How does a small protein grip a surface that is partly charged and partly greasy? The site on this target, a universal stress protein from Bacillota, sets a glutamate-rich helix beside a β-strand, with hydrophobic side chains between them. A partner has to cover those side chains while satisfying the polar groups around them.

Target sequence: MEKILVPIDGSENSLKALKYAEDMAEKFGSQIILVNIQKPVFYEGLDPEPLSKDKETETLQEKANAVINEGLQELEDSTLSIKVEFDPDIIVGDPAEQILFLIEKEDVDLVVMGSHGLSRLRRYIIGSVSSKVLKHSKRPVLIIK

Starting binder, a 63-residue minibinder: MSLLEKAQNEAYKVYKEVRKELRKKGLNKKLKMTFIYDPKDKKAVATISVEGDDYTIEFVKEV

Here is the predicted structure of the unmutated complex.
Amino acid sequence: MEKILVPIDGSENSLKALKYAEDMAEKFGSQIILVNIQKPVFYEGLDPEPLSKDKETETLQEKANAVINEGLQELEDSTLSIKVEFDPDIIVGDPAEQILFLIEKEDVDLVVMGSHGLSRLRRYIIGSVSSKVLKHSKRPVLIIK
Amino acid sequence: MSLLEKAQNEAYKVYKEVRKELRKKGLNKKLKMTFIYDPKDKKAVATISVEGDDYTIEFVKEV
Repeated sequence: MEKILVPIDGSENSLKALKYAEDMAEKFGSQIILVNIQKPVFYEGLDPEPLSKDKETETLQEKANAVINEGLQELEDSTLSIKVEFDPDIIVGDPAEQILFLIEKEDVDLVVMGSHGLSRLRRYIIGSVSSKVLKHSKRPVLIIK
Repeated sequence: MSLLEKAQNEAYKVYKEVRKELRKKGLNKKLKMTFIYDPKDKKAVATISVEGDDYTIEFVKEV
């Protein structure tokens, strides 16, 4: 059974990529692996205490859950097998690095992701996350413009 | 809210409760959660695992 990894960030372009991946998965009988990766932000000058790191992680998990809900809403009528990756050690970190890690960990066959999450002026410019994934992935990557 | 959203949110609520209970006991253990929807059975299964233990919690919700 083929596995398709779909990173989303809540942008219109990422949800478009998910819809495209849904169509492909229906044709191939693939599982969709849905993930949102939150980049941590730490206050400068604070010594990291377990509680303050725990609070940032909790906030990022809440944000990730909200984005995942947007993706699951797009998949509501799907007849597909769906896996949500929600391991804190995966969903909090650098997006490109965590996507590349998931490709290996889950034995992903295809990555489907948006080219960029922002304005029309960047339509033909691949974003930094997508560019790094495309450059370093050992598995096929489909970029949706 | 879709049925998949409801199932994910229910699993996430339990995940947060387990995390709270571990912290009450002074345990600094990491939790993992996975959520898998199987369209053949129309079941969403969430698995919560505690670092270092073979113990897992499964939640099954039919849609």

Each effect below reflects how a computer model rates a predicted interface, so neither structures nor outcomes are measured. At the start, the binder's helix lies along the target's helix, and its first strand pairs with target I82 and V84. Each design makes one change to the running best, initially the starting binder.

Q: What does L4I, near the start of the binder's helix, do?

A: It ranks about the same and is not kept. L4 packs against target L72, whereas isoleucine only grazes target L72 and I82. Small contacts come and go elsewhere, and this end of the helix appears to tolerate either hydrophobic shape.

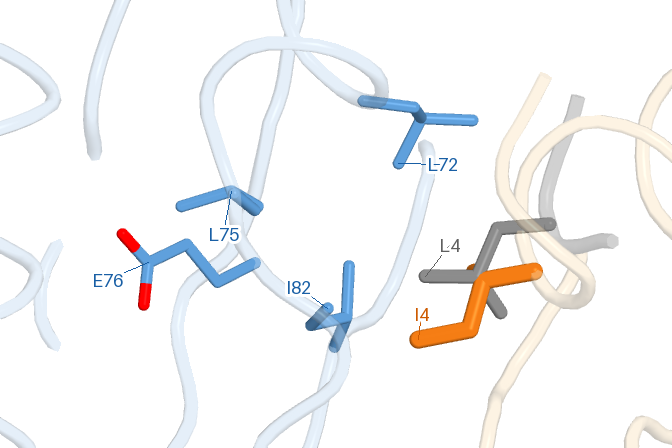
L4I near target L72, L75, E76 and I82, with the old side chain gray, the new one orange and target residues blue. Here and below, any dashes link polar atoms that lie close in one sampled model; only those that persist from model to model count as bonds in the text.

Q: How does F35Q, in the binder's first strand, fare?

A: It ranks far worse and is discarded. F35 rests on target V84 and hydrogen-bonds to it backbone to backbone; with glutamine, no reliable binding arrangement is predicted. Glutamine has the same backbone groups, so the likely cause is losing a hydrophobic ring that supports the interface and perhaps the binder's fold.

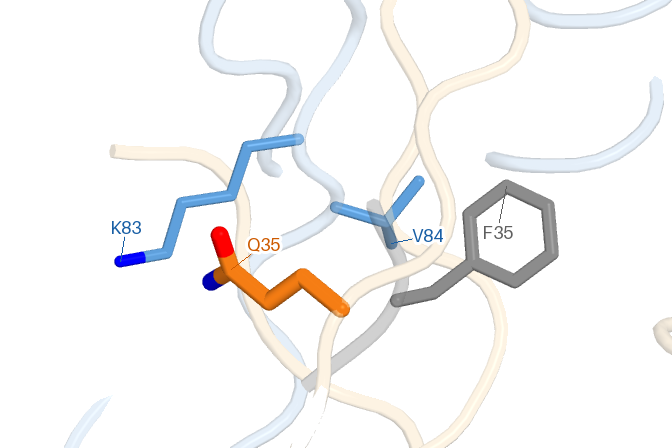
F35Q overlaid on the earlier design's pose, beside target K83 and V84.

Q: What follows from P39G, in the loop after that strand?

A: The design scores above the running best and replaces it. Proline lies against target T79, L80 and S81, but has no backbone NH to donate. Glycine gives up that packing and forms a backbone hydrogen bond with target L80, which plausibly extends the strand pairing. Binder E5 also gains a hydrogen bond to target Q73, and binder Y15 settles against target Q61.

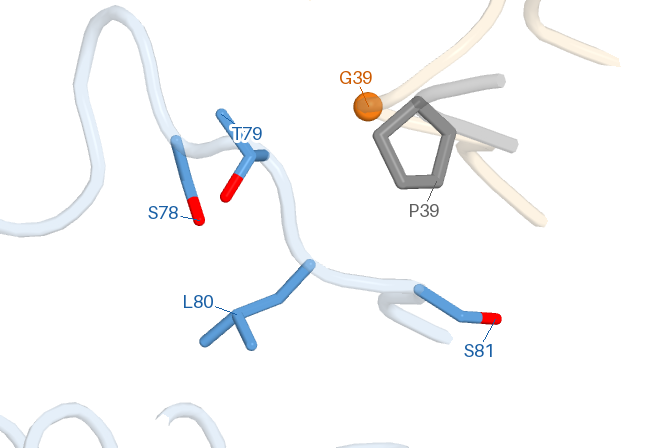
P39G beside target S78, T79, L80 and S81.

Q: What about D38E, at the end of the first strand?

A: This change is predicted to be deleterious, so D38 stays. Aspartate only brushes target L80, while the longer glutamate hydrogen-bonds to target S81. However, binder E5 loses its bond to target Q73. An exposed hydrogen bond competes with water, so the new one may be worth little.

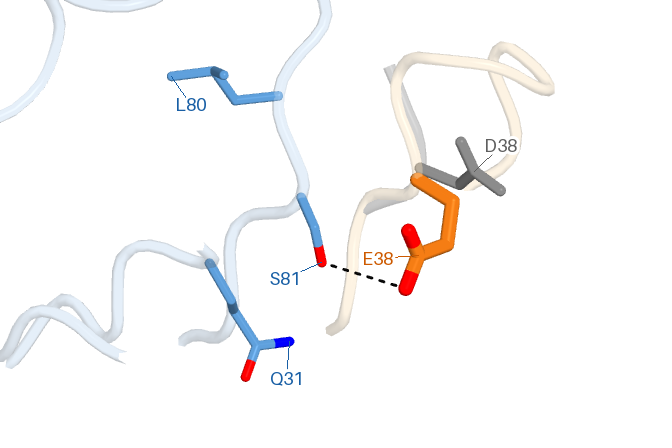
D38E with target Q31, L80 and S81.

Q: How does K16P, within the binder's helix, rank?

A: Far worse, and it is dropped. K16 forms a salt bridge with target E62, and the proline design has no dependable placement on the target. Proline removes the charge, but it also interrupts a helix's backbone hydrogen bonds, which is probably the greater harm.

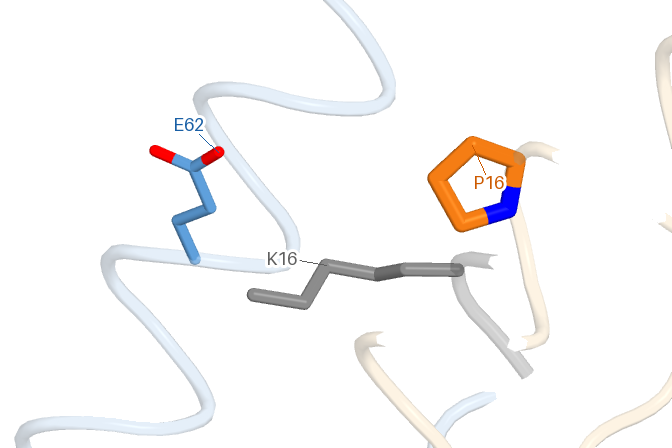
K16P near target E62.

Q: What happens with Y12H, one helical turn earlier?

A: It scores below the running best, and tyrosine remains. Both side chains hydrogen-bond to target E62 and lie against target E62 and N65, but only tyrosine packs on target F86. Binder Q8 and M33 pick up contacts with target F86, yet these apparently do not make up for the larger ring.

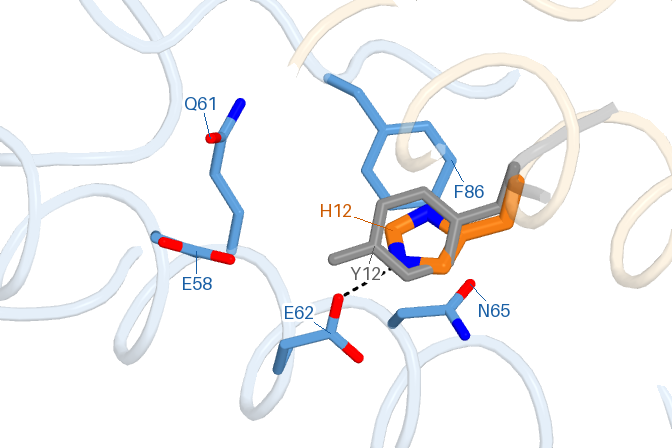
Y12H among target E58, Q61, E62, N65 and F86.

Q: What is the effect of T34V, in the first strand?

A: The prediction is strongly deleterious, and the change is set aside. T34 packs against target K83; the valine design cannot be placed with confidence. Valine is nearly the same shape, with a methyl in place of the hydroxyl. Polarity may matter beside the target's lysine, but the contacts do not explain so large a drop.

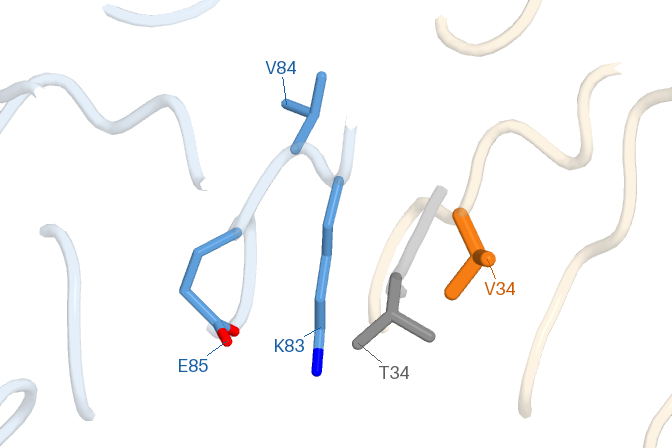
T34V superimposed on the earlier design's pose, with target K83, V84 and E85.

Q: Where does K16R, in the helix, land?

A: Level with the running best, which stays as it is. Arginine keeps the positive charge and the salt bridge to target E62. Other contacts appear, including a salt bridge from binder R23 to target D54, without a net gain in rank.

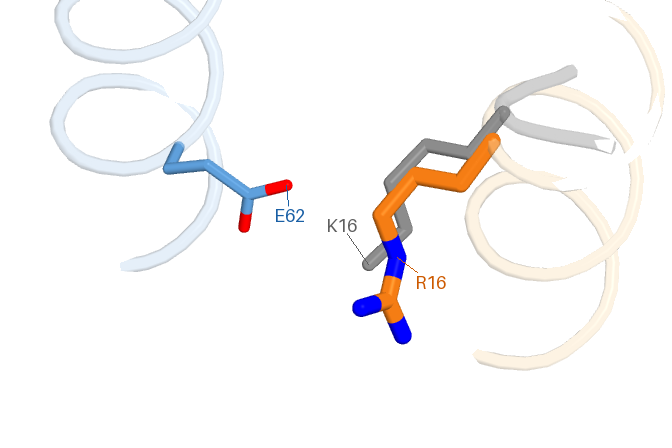
K16R facing target E62.

Q: What does G39A do in the loop?

A: It ranks worse, so glycine is retained. Alanine keeps the backbone hydrogen bond with target L80 and adds packing on target T79, while binder E5 loses its bond to target Q73. A free backbone NH is therefore not the whole story. Glycine may allow a loop shape that both alanine and proline resist.

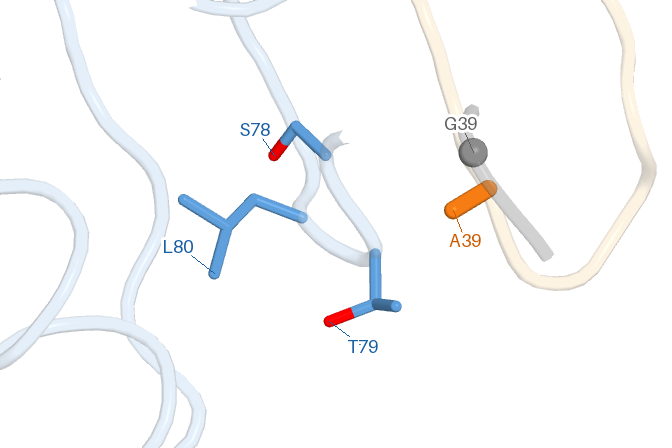
G39A next to target S78, T79 and L80.

Q: How does R19G, farther along the helix, turn out?

A: It scores far below the running best and is rejected. R19 lies along target E58 and hydrogen-bonds to target Q61; with glycine, the prediction finds no convincing complex. The change removes a long, positive side chain from an acidic surface and may also loosen the helix. This design cannot separate those effects.

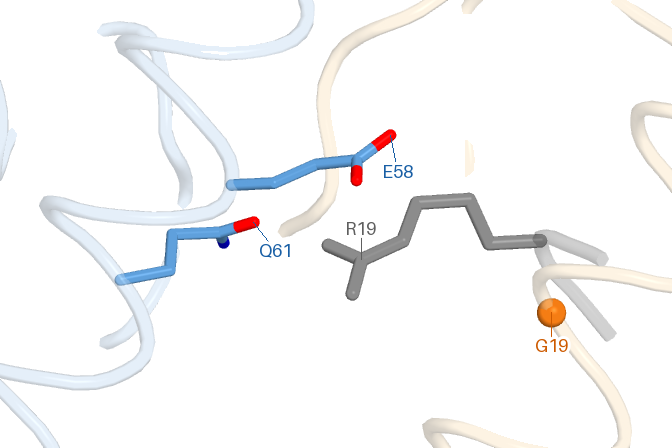
R19G mapped onto the earlier design's pose, near target E58 and Q61.

Q: What is predicted for K16T, in the helix?

A: A neutral outcome, and lysine stays. Threonine makes no lasting contact with the target, so the salt bridge to target E62 disappears, as does the hydrogen bond from binder Y12 to that glutamate. The bridge thus seems dispensable, which supports blaming helix disruption for the proline result.

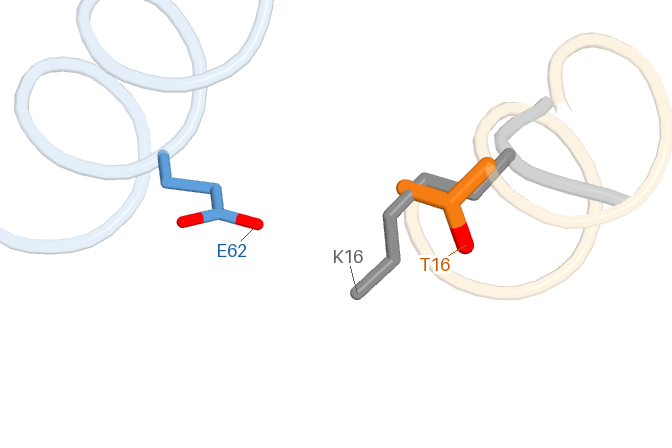
K16T across from target E62.

Q: And Y15I, at the neighboring helix position?

A: The design ranks worse and is not carried forward. Y15 both packs against target Q61 and hydrogen-bonds to it, whereas isoleucine, shorter and without a hydroxyl, has no consistent target contact. Binder K16 loses its salt bridge, and binder R23 and N28 reach target D54. Tyrosine's reach and polar tip seem to count for more than those new contacts.

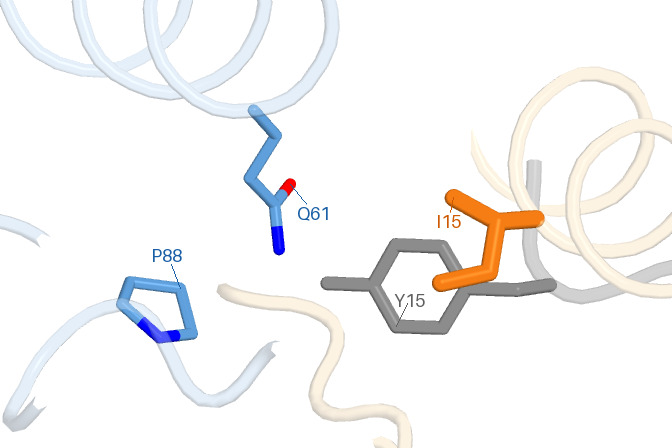
Y15I with target Q61 and P88.

Q: What comes of I36P, in the first strand?

A: It ranks far worse, leaving the running best in place. I36 leans on target K83, and the proline design yields no trustworthy complex. The position lies between binder F35 and Y37, whose backbones pair with target V84 and I82. Proline probably distorts the strand that holds them in register.

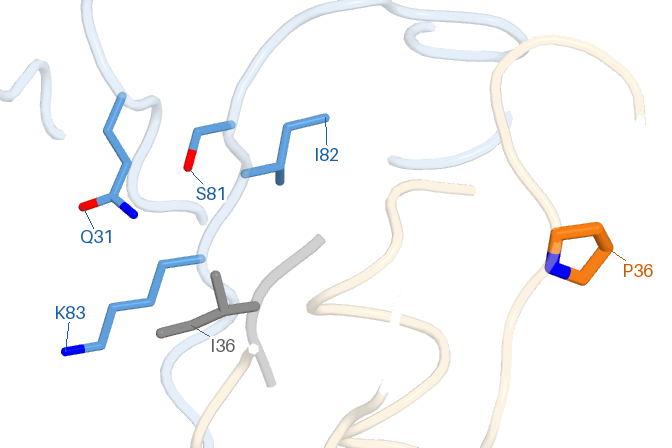
I36P placed on the earlier design's pose, near target Q31, S81, I82 and K83.

Q: How does Q8W, in the binder's helix, compare?

A: It scores far above the running best and takes over. Glutamine hydrogen-bonds to target N65 and packs on target L72. Tryptophan preserves both interactions and also covers target I68, V84 and F86, spanning the target's helix and strand. Its broad ring likely fills this hydrophobic groove while its NH serves the polar rim. Nearby, binder Y15 gains packing on target F86 as binder M33 loses it, and binder R19 replaces K16 in the salt bridge to target E62.

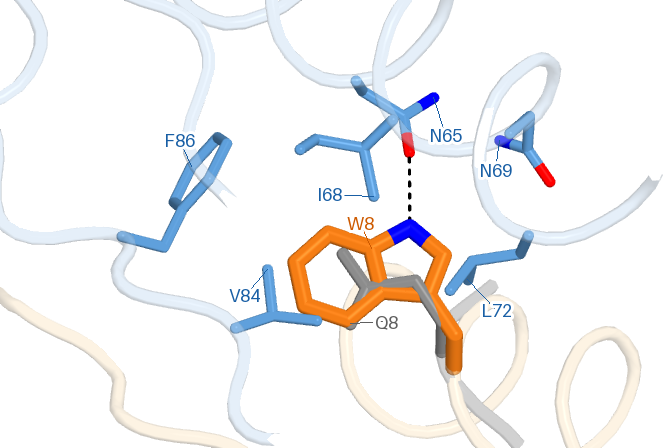
Q8W among target N65, I68, N69, L72, V84 and F86.

Q: What does I36V do to the first strand?

A: It is predicted to be neutral and is not adopted. Valine packs on target K83 as isoleucine does, although a salt bridge from binder K30 to target D87 is lost. Both residues are β-branched and suit a strand, suggesting that backbone shape matters more here than one methyl group.

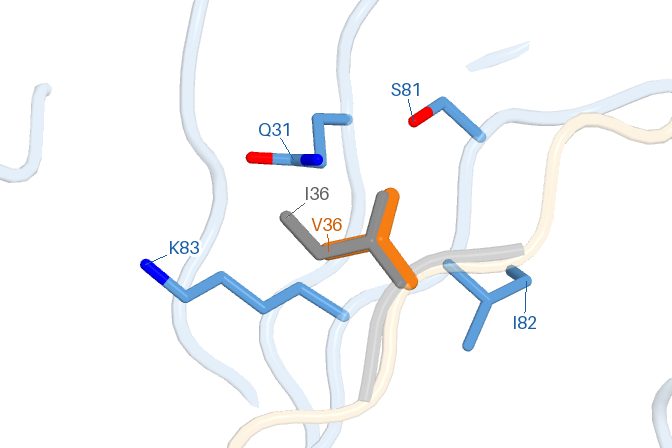
I36V beside target Q31, S81, I82 and K83.

Q: How does E5Q, early in the helix, fare?

A: It ranks about the same, so glutamate stays. Either side chain lies against target L72 and Q73, and glutamine adds a hydrogen bond to the backbone of target N69. Neither that bond nor the negative charge appears to be decisive.

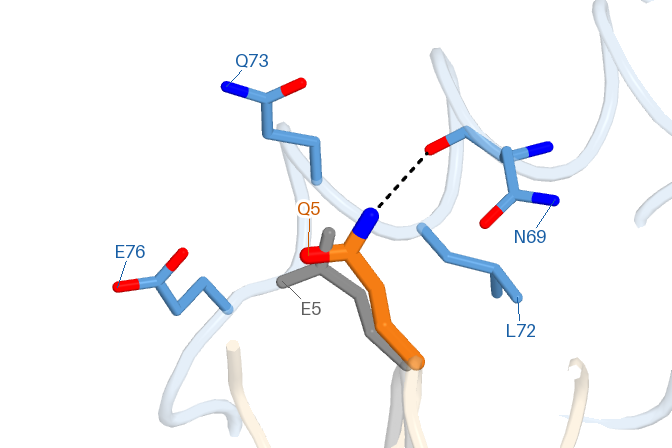
E5Q with target N69, L72, Q73 and E76.

Q: What is the outcome of S49E, in the binder's second strand?

A: It scores below the running best and is left behind. Neither serine nor glutamate holds a contact with the target. The salt bridge to target D87 passes from binder K32's neighbor K30 to K32 itself, and binder M33 regains packing on target F86. These shifts give no clear cause, though extra negative charge may sit poorly near an acidic target.

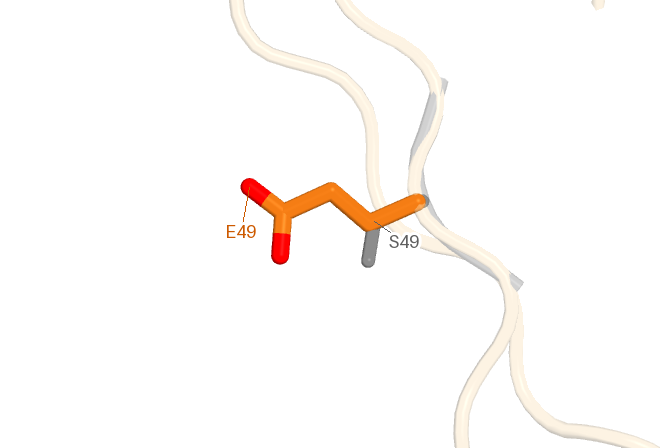
S49E, with no target residue close enough to be drawn.

Q: What about E51D, in the loop after the second strand?

A: It is predicted to be beneficial and becomes the running best. Neither residue touches the target steadily, and the only contact that changes is the salt bridge from binder K30 to target D87, which is lost. The contacts do not account for the gain. Aspartate often suits turns, so it may steady the binder's own loop.

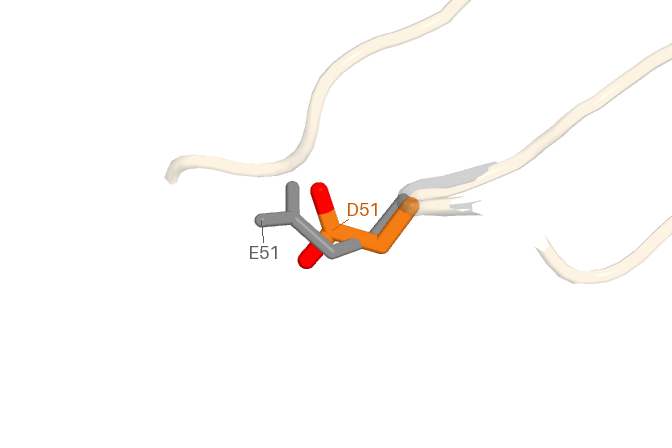
E51D, with no target residue within drawing range.

The best design overall carries P39G, Q8W and E51D. It ranks far better than the start, and its interface is predicted with confidence.

Final binder: MSLLEKAWNEAYKVYKEVRKELRKKGLNKKLKMTFIYDGKDKKAVATISVDGDDYTIEFVKEV

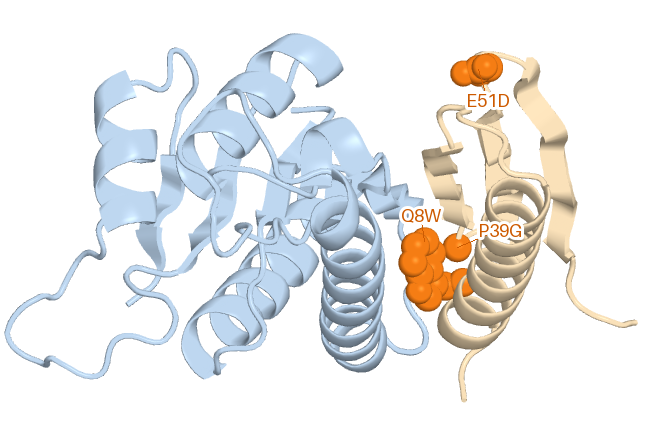
The whole final complex, with the target pale blue, the binder pale orange and side chains that differ from the start as orange spheres.

The predictions favor a binder that fills the target's groove and pairs with its strand. At binder position 8 they favor tryptophan, covering target I68, L72, V84 and F86 while hydrogen-bonding to target N65. Tyrosines at binder positions 12 and 15 add packing on target F86 and hydrogen bonds to target E62 and Q61. Binder R19 supplies a long, positive side chain for target E58 and E62.

Along the strand, the favored binder pairs its backbone with target L80, I82, V84 and F86. It keeps threonine at position 34, phenylalanine at 35, a β-branched residue at 36 and glycine at 39. Away from the target, aspartate is preferred at binder position 51, for uncertain reasons. Binder positions 4, 5 and 16 allow some freedom.

The predictions argue against proline within the binder's helix or pairing strand, glycine at 19, smaller replacements for the aromatics at 12, 15 and 35, and glutamate at 38 or 49. An extra exposed hydrogen bond or salt bridge is not, by itself, enough to expect tighter binding.